Mutating a minibinder against OHCU decarboxylase

The binder covered a helical surface of 2-oxo-4-hydroxy-4-carboxy-5-ureidoimidazoline (OHCU) decarboxylase from Actinomycetes. Alanine, glycine, methionine, leucine, proline and threonine made up much of this patch, with lysine, arginine and glutamate around it.

Target sequence: MDLATFNALPEAEAAAVVRPCADIPAWVDDVVSGRPYPTRDALVRRATRAAAHWGEADLKAALAHHPRIGERAEGNTREAAMSRREQGASSSDTATADAIANGNAMYEKRFGRIFLVRAAGRTGPEILENLTARLRNDDATETLVAINELRQIALLRLDGLIDEETPA

Starting sequence of the 65-residue minibinder: NEEIERLKYLLEVYIDIFMLLFSAYRILKKMKDYKRAKKVKREMKEVEEEYKMYEMQLKAAKASQ

The predicted pose of the binder on its target:
């Protein structure tokens, strides 16, 4: 939608547009209450500031409301891996997909939540590298890393909701 | 006792991490991504050292029971 349309929405409807990015009530309210935004960049900067102090409670809230948060165009890495395996993908792509699926299961067993990663702009080997490094983190460190990935996912989704401004 | 169970769990996790790193290493070598493969091999050595550290801590914790 364009920015003018978003700025003009009733509060409840604007919240419904923002909530799918990350269902964290305080963040959604902060982004909506900052309207009207003069530019798309102003909206993104406000949302970025509002996410800066996210903590473990915010991570838990986002995951409880949106258990599939972090799924993107390449799909969930686990689901994409299984689909490629069924379709007879190349042996290298299949091996990467299988390793990521195994790593996701290990992550969920170790940390008690799904593996959150901003998949847009990363290759399968890069995701696998991220996953193996994060499996070595202690709980406190990994909570902070997961929150940072959640920020990136939420801001990319929000950025994708508002059309770019046409240069004057 | 909680510490002993925590350490046993960590040893199992580190075995799984090593096997996953080995898979990643083989994939990267097949792709001829030698820079990343070298990084992963270094990480495998770090995991082995960390495993040994936790193994020693577990032995010490059991000896103090």
């Amino acid at each position: 939608m364009d920015l003018a349309t978003f700025n003009a929405l009733p509060e409840a409807e604007a919240a419904a547009v923002v909530r799918p990015c990350a269902d964290i009530p305080a963040w959604v309210d902060d982004v909506v209450s900052g309207r009207p935004y003069p530019t798309r960049d102003a909206l993104v900067r406000r949302a970025t500031r509002a996410a800066a102090h996210w903590g473990e409670a915010d991570l838990k809230a986002a995951l409880a409301h949106h258990p599939r948060i972090g799924e993107r165009a390449e799909g969930n890495t686990r689901e994409a891996a299984m689909s490629r395996r069924e379709q007879g993908a190349s042996s290298s792509d299949t091996a990467t997909a299988d390793a990521i699926a195994n790593g996701n299961a290990m992550y969920e067993k170790r940390f008690g939540r799904i593996f959150l990663v901003r998949a847009a702009g990363r290759t399968g080997p890069e995701i696998l590298e991220n996953l193996t490094a994060r499996l070595r983190n202690d709980d406190a460190t990994e909570t902070l890393v997961a929150i940072n990935e959640l920020r990136q996912i939420a801001l990319l989704r929000l950025d994708g909701l508002i059309d770019e401004e046409t240069p004057a | 006792n909680e510490e002993i169970e925590r350490l046993k769990y960590l040893l199992e996790v580190y075995i799984d991490i090593f096997m996953l790193l080995f898979s990643a290493y083989r994939i990267l070598k097949k792709m001829k991504d030698y820079k990343r493969a070298k990084k992963v091999k270094r990480e495998m050595k770090e995991v082995e050292e960390e495993y040994k550290m936790y193994e020693m801590q577990l032995k010490a914790a059991k000896a103090s029971q």

The binder's first helix lay across target residues including Ala99, Met106, Leu128 and Thr132, while its second helix formed salt bridges with the target's Glu126 and Arg136. Each mutant was made from the best design so far. Every structure, gain, loss and neutral effect described here was computed, not measured.

The first mutant, R36T, was predicted to be deleterious. Arg36, on the binder's second helix, had rested against the target's Glu126 and Glu129 and formed a salt bridge with Glu126. With threonine there, the binder could not be placed reliably. A short, uncharged side chain probably could not replace arginine beside these acidic residues.

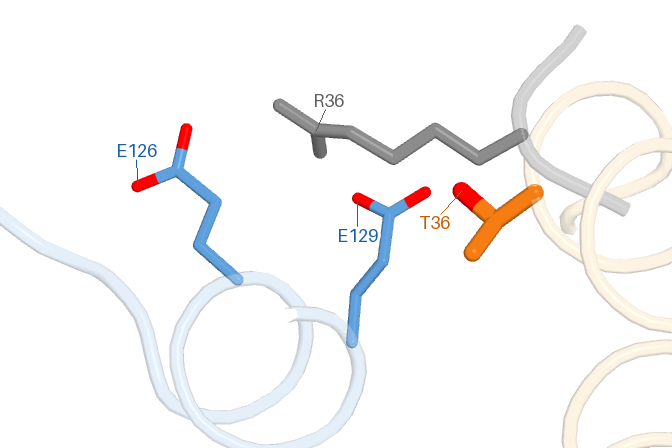
Close-up of R36T, with the old side chain in gray, the new one in orange, and the target's Glu126 and Glu129 in blue. Only one of the repeated predictions is pictured each time, with dashes for its possible hydrogen bonds; the text goes by what most predictions agree on, which may be fewer bonds.

V13D was predicted to be neutral and was not kept. Val13, on the binder's first helix, had touched the target's Arg110, whereas aspartate paired with the neighboring Lys109. Elsewhere on the binder, Ile17 and Ile27 adjusted their contacts, and Met31 left the target's Pro125. These gains and losses apparently balanced.

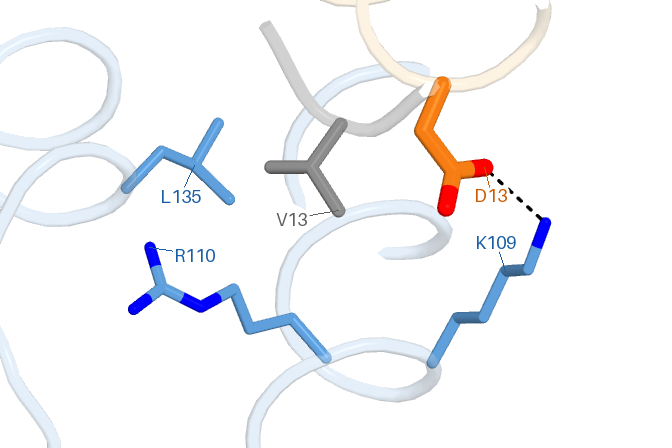
V13D beside the target's Lys109, Arg110 and Leu135.

The L20Y mutant was expected to be a weaker binder. The binder's Leu20 had sat in the middle of the interface, among the target's Ala99, Gly103, Met106, Leu128 and Thr132. Tyrosine gave no dependable model of the complex, which suggested that this largely nonpolar hollow had little tolerance for a longer, rigid side chain with a polar tip.

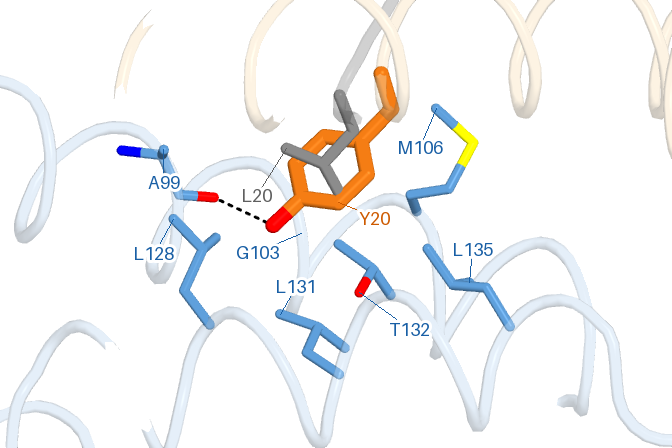
L20Y among target residues including Ala99, Gly103, Met106, Leu128 and Thr132.

On the second helix, E46M was predicted to be harmful. The binder's Glu46 had formed a salt bridge with the target's Arg136, and after the mutation the binder's position became uncertain. Methionine has a similar reach but no charge, so the missing ion pair was a likely cause.

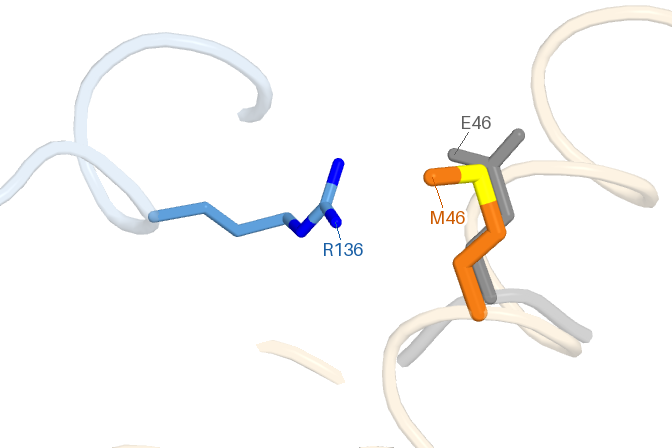
E46M and the target's Arg136.

Y9K was predicted to be beneficial and became the best design so far. The binder's Tyr9 had made a hydrogen bond to the backbone of the target's Lys109, yet the new lysine found no lasting partner. Farther along the helix, Leu20 gained contact with the target's Leu131, and Ile27 with the target's Thr96. The helix may have settled more favorably, although the contacts at position 9 did not themselves explain the gain.

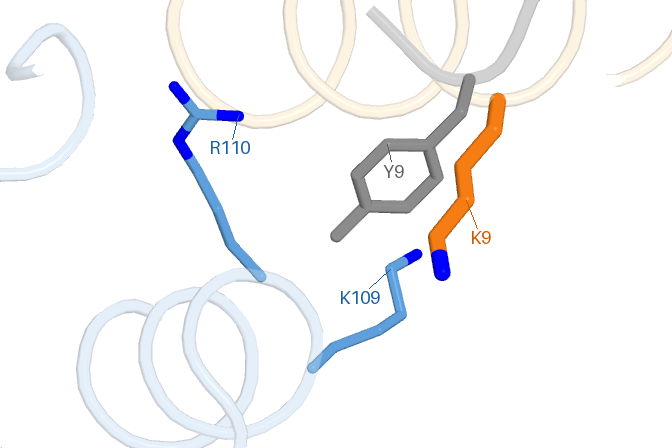
Y9K near the target's Lys109 and Arg110.

With Lys9 carried forward, D16Q was predicted to be deleterious. In this background, the binder's Asp16 lay against the target's Met106 and formed a salt bridge with its Lys109. The glutamine mutant had no well-defined placement on the target. An amide can make hydrogen bonds but cannot form an ion pair, so the loss of charge may have mattered.

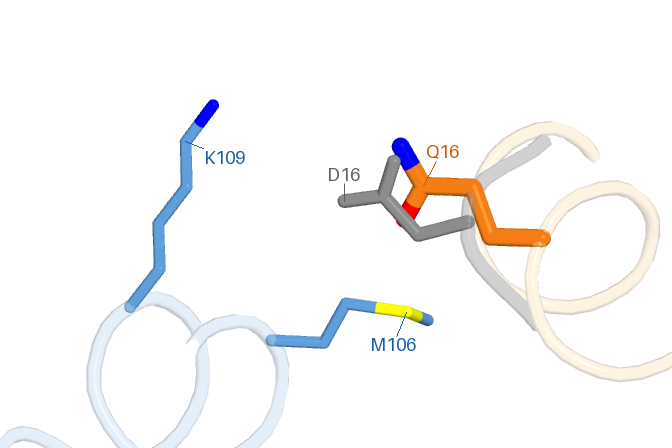
D16Q with the target's Met106 and Lys109.

A24F was predicted to be strongly beneficial. The binder's small Ala24 had reached only Leu128 on the target, whereas phenylalanine kept that contact and extended to Pro125 and Glu129. The ring probably covered surface that a methyl group had left open, and even a glutamate offers nonpolar carbons for such packing. This mutant, carrying Y9K and A24F, became the best design so far.

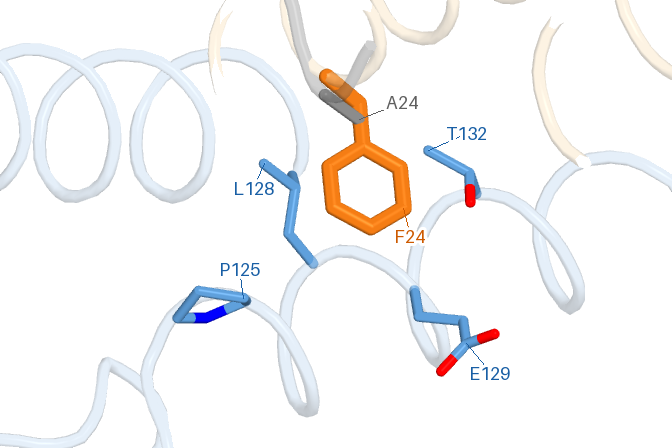
A24F alongside the target's Pro125, Leu128, Glu129 and Thr132.

In that design, R36M was predicted to be harmless, but it was not adopted. The binder's Arg36 now only grazed the target's Pro125 and Glu129, as did methionine. The binder's Glu43 gained a salt bridge to the target's Arg136, while Asp16 lost its bridge and Leu20 left the target's Gly103. The contrast with R36T could reflect either methionine's greater length or the fact that arginine was no longer paired with the target's Glu126.

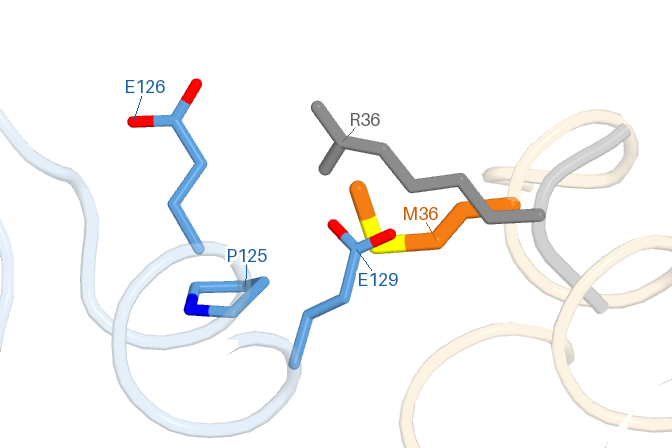
R36M near the target's Pro125, Glu126 and Glu129.

The prediction for E55Q was neutral, and the best design so far stayed the same. Neither glutamate nor glutamine at this position on the binder's second helix made a persistent contact with the target, consistent with a conservative change away from the interface.

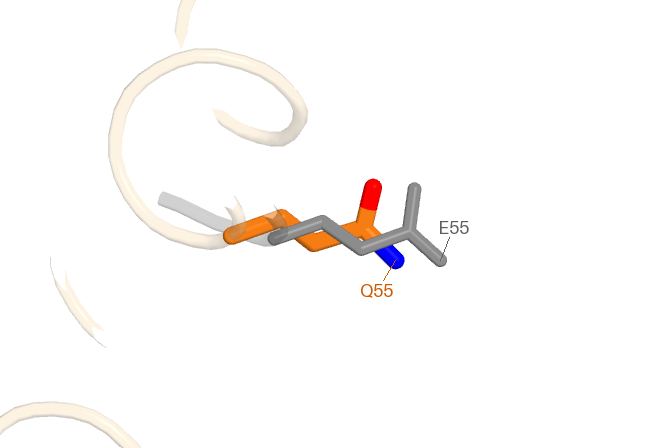
E55Q, with no target residue close enough to be drawn.

D16W was expected to give a weaker binder. Tryptophan lay against the target's Met106, Lys109 and Arg110, but could not reproduce aspartate's salt bridge to Lys109. Touching more of the surface apparently did not compensate for giving up a small, charge-matched side chain.

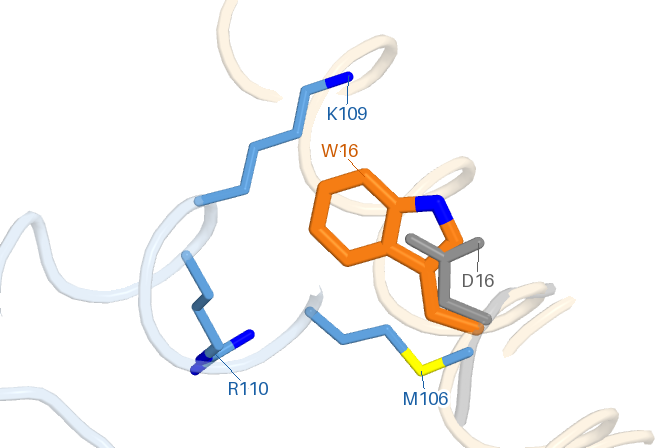
D16W beside the target's Met106, Lys109 and Arg110.

At the same position, D16F was predicted to be harmful. Phenylalanine contacted the target's Asn102, Gly103 and Met106, and the salt bridge disappeared. The binder's Leu20 also lost its contacts with Gly103 and Met106, suggesting that the ring competed for surface already used by the leucine one helical turn away.

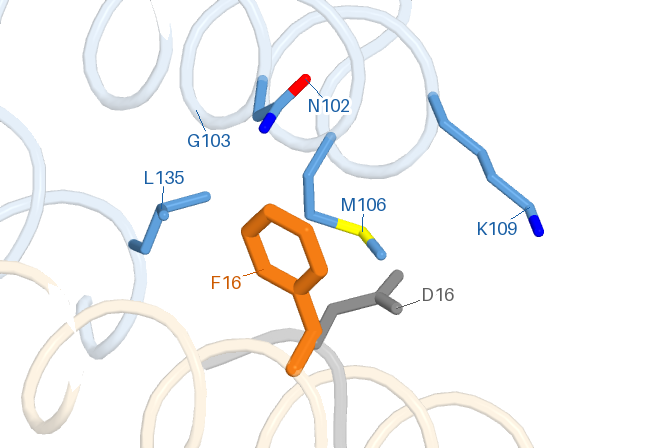
D16F among the target's Asn102, Gly103, Met106, Lys109 and Leu135.

D16Y was predicted to be severely deleterious. Tyrosine retained only the contact with the target's Met106 and added nothing in place of the salt bridge. Glutamine, tryptophan, phenylalanine and tyrosine had all added bulk and removed charge, so either change could have contributed. The contacts did not fully explain why tyrosine fared so much worse.

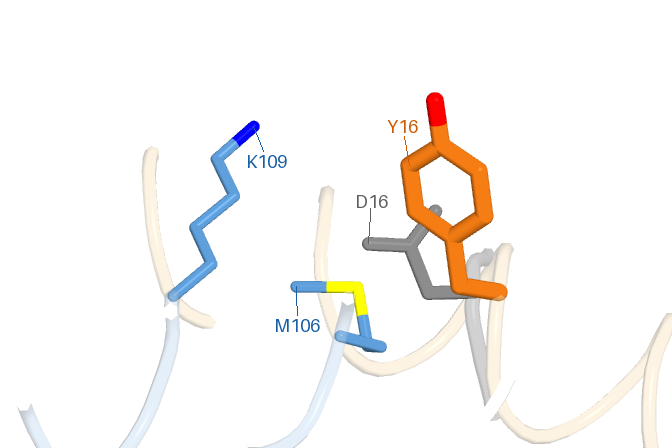
D16Y with the target's Met106 and Lys109.

The I27H mutant was expected to be a much weaker binder. The binder's Ile27 had rested on the target's Ala95 and Thr96. Histidine kept Ala95 and made a hydrogen bond to the backbone of the target's Ser91, and the binder shifted. Its Tyr14, Ile17 and Leu20 found new contacts, but Asp16 lost its salt bridge and Leu20 left the target's Ala99 and Gly103. The new hydrogen bond seemed a poor trade for the original seating.

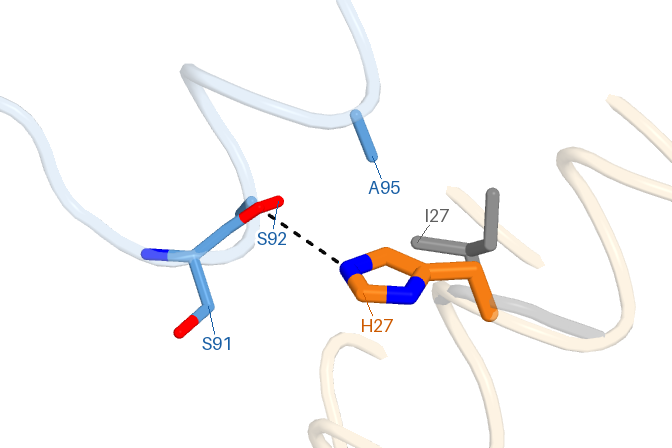
I27H with the target's Ser91, Ser92 and Ala95, the old binder laid onto the new pose.

E46Y was predicted to be deleterious. Where the binder's glutamate had paired with the target's Arg136, tyrosine only brushed it. The binder's Arg36 gained a bridge to the target's Glu129, but Asp16 lost its own and Leu20 parted from the target's Gly103. Together with E46M, this pointed to a preference for negative charge at position 46.

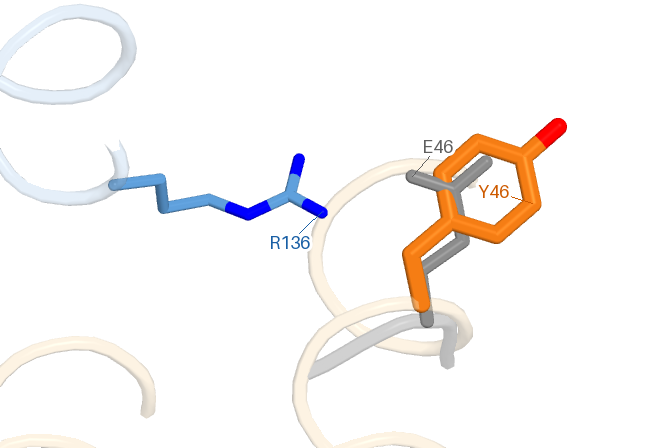
E46Y next to the target's Arg136.

Shortening a side chain with V47A was predicted to be harmless, though the mutation was not retained. The binder's Val47 had leaned on the target's Arg136, while alanine made no regular contact. The binder's Glu46 and Glu50 lost their bridges to that arginine, but Glu43 formed one, and Glu12 reached the target's Lys109. Another acidic partner for Arg136 may have offset the losses.

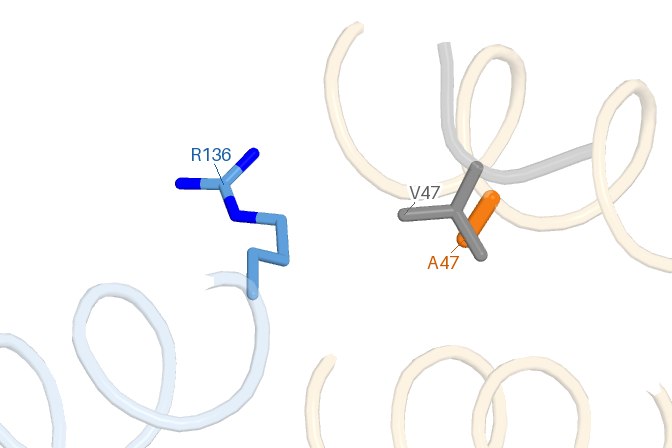
V47A and the target's Arg136.

V13D, now tried alongside Y9K and A24F, was predicted to be harmful. Valine's contact with the target's Arg110 was lost, and this time aspartate found no stable partner. The target's Lys109 was already paired with the binder's Asp16, which may have denied Asp13 the compensating bridge it made earlier. A neutral result in one background had not transferred to another.

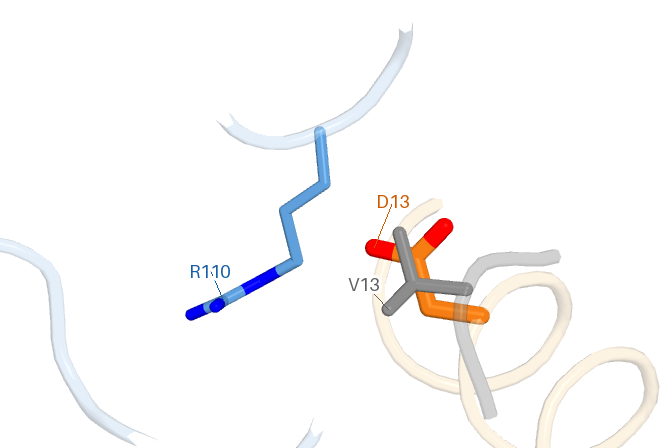
V13D beside the target's Arg110.

For F24Y, the predicted effect was neutral, so phenylalanine stayed. The binder shifted, and the ring exchanged the target's Pro125 and Glu129 for Ala95, Thr96 and Ala99, keeping Leu128 and hydrogen bonding to Thr96. Other gains included a hydrogen bond from the binder's Asp33 to the target's Ser92, while Asp16 lost its bridge and Leu20 left the target's Gly103 and Thr132. The two aromatic residues seemed to support different but comparable arrangements.

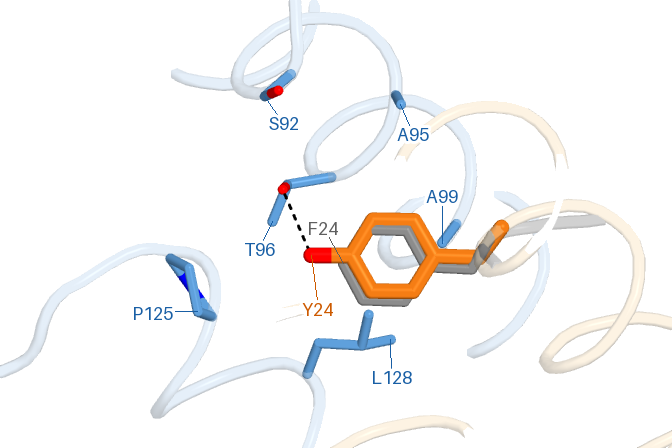
F24Y with target residues including Thr96, Ala99, Pro125 and Leu128, the old binder laid onto the new pose.

I27F was predicted to be very harmful. Phenylalanine touched the target's Ser91, Ser92 and Ala95, giving up isoleucine's contact with Thr96. The binder moved and, despite some new contacts, lost the Asp16 bridge and Leu20's hold on the target's Gly103 and Thr132. Since both histidine and phenylalanine displaced the binder, ring shape was a likelier problem here than polarity.

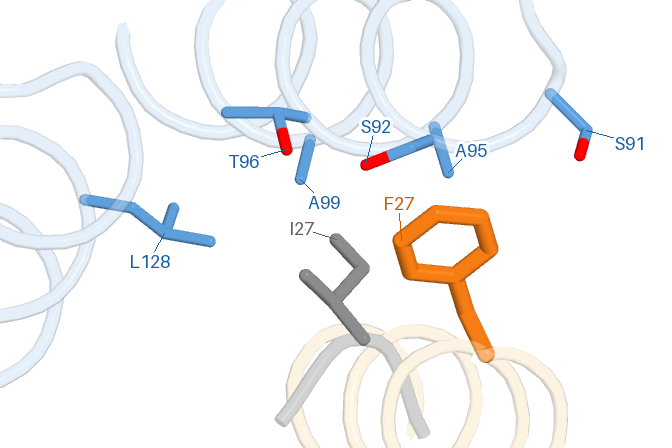
I27F with target residues including Ser91, Ser92, Ala95 and Thr96, the old binder laid onto the new pose.

The best design overall carried Y9K and A24F. It was expected to be a much stronger binder than the starting design, and its interface was modelled with confidence.

Final sequence: NEEIERLKKLLEVYIDIFMLLFSFYRILKKMKDYKRAKKVKREMKEVEEEYKMYEMQLKAAKASQ

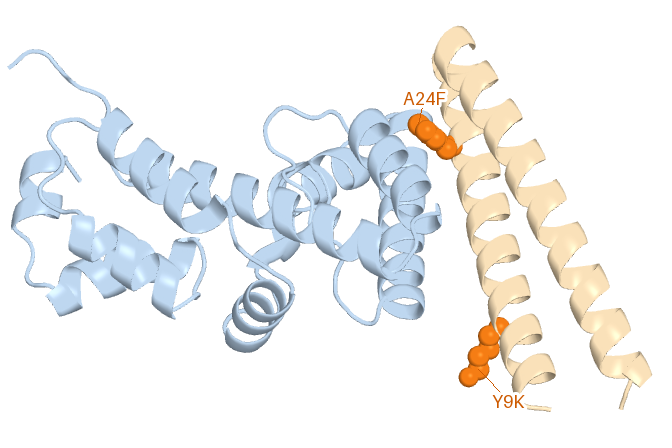
The whole final complex, with the target in pale blue, the binder in pale orange, and the side chains introduced by Y9K and A24F as orange spheres.

For this target, the predictions favored a nonpolar face on the binder's first helix. Leu20 sat at its center, against the target's Ala99, Gly103, Met106, Leu131 and Thr132, and Ile27 covered the target's Ala95 and Thr96. The binder's Val13, Ile17, Leu21 and Met31 extended that face, though the latter three were never mutated. The largest gain came from an aromatic ring at position 24, where phenylalanine and tyrosine fared similarly. Lysine was preferred to tyrosine at position 9, perhaps indirectly.

Around that face, the predictions favored complementary charges: Asp16 opposite the target's Lys109, and acidic residues, notably Glu46, opposite its Arg136. The binder's Glu50 also paired with Arg136, and its Lys39 with the target's Glu129, but neither was varied. Individual bridges disappeared in some neutral mutants, so no single one appeared indispensable, and positions 36, 47 and 55 tolerated methionine, alanine and glutamine, respectively. The changes to avoid, by these predictions, were tyrosine at position 20, rings at 27, larger uncharged residues at 16, loss of the acid at 46, threonine at 36 while arginine held a salt bridge there, and an aspartate without a partner at 13.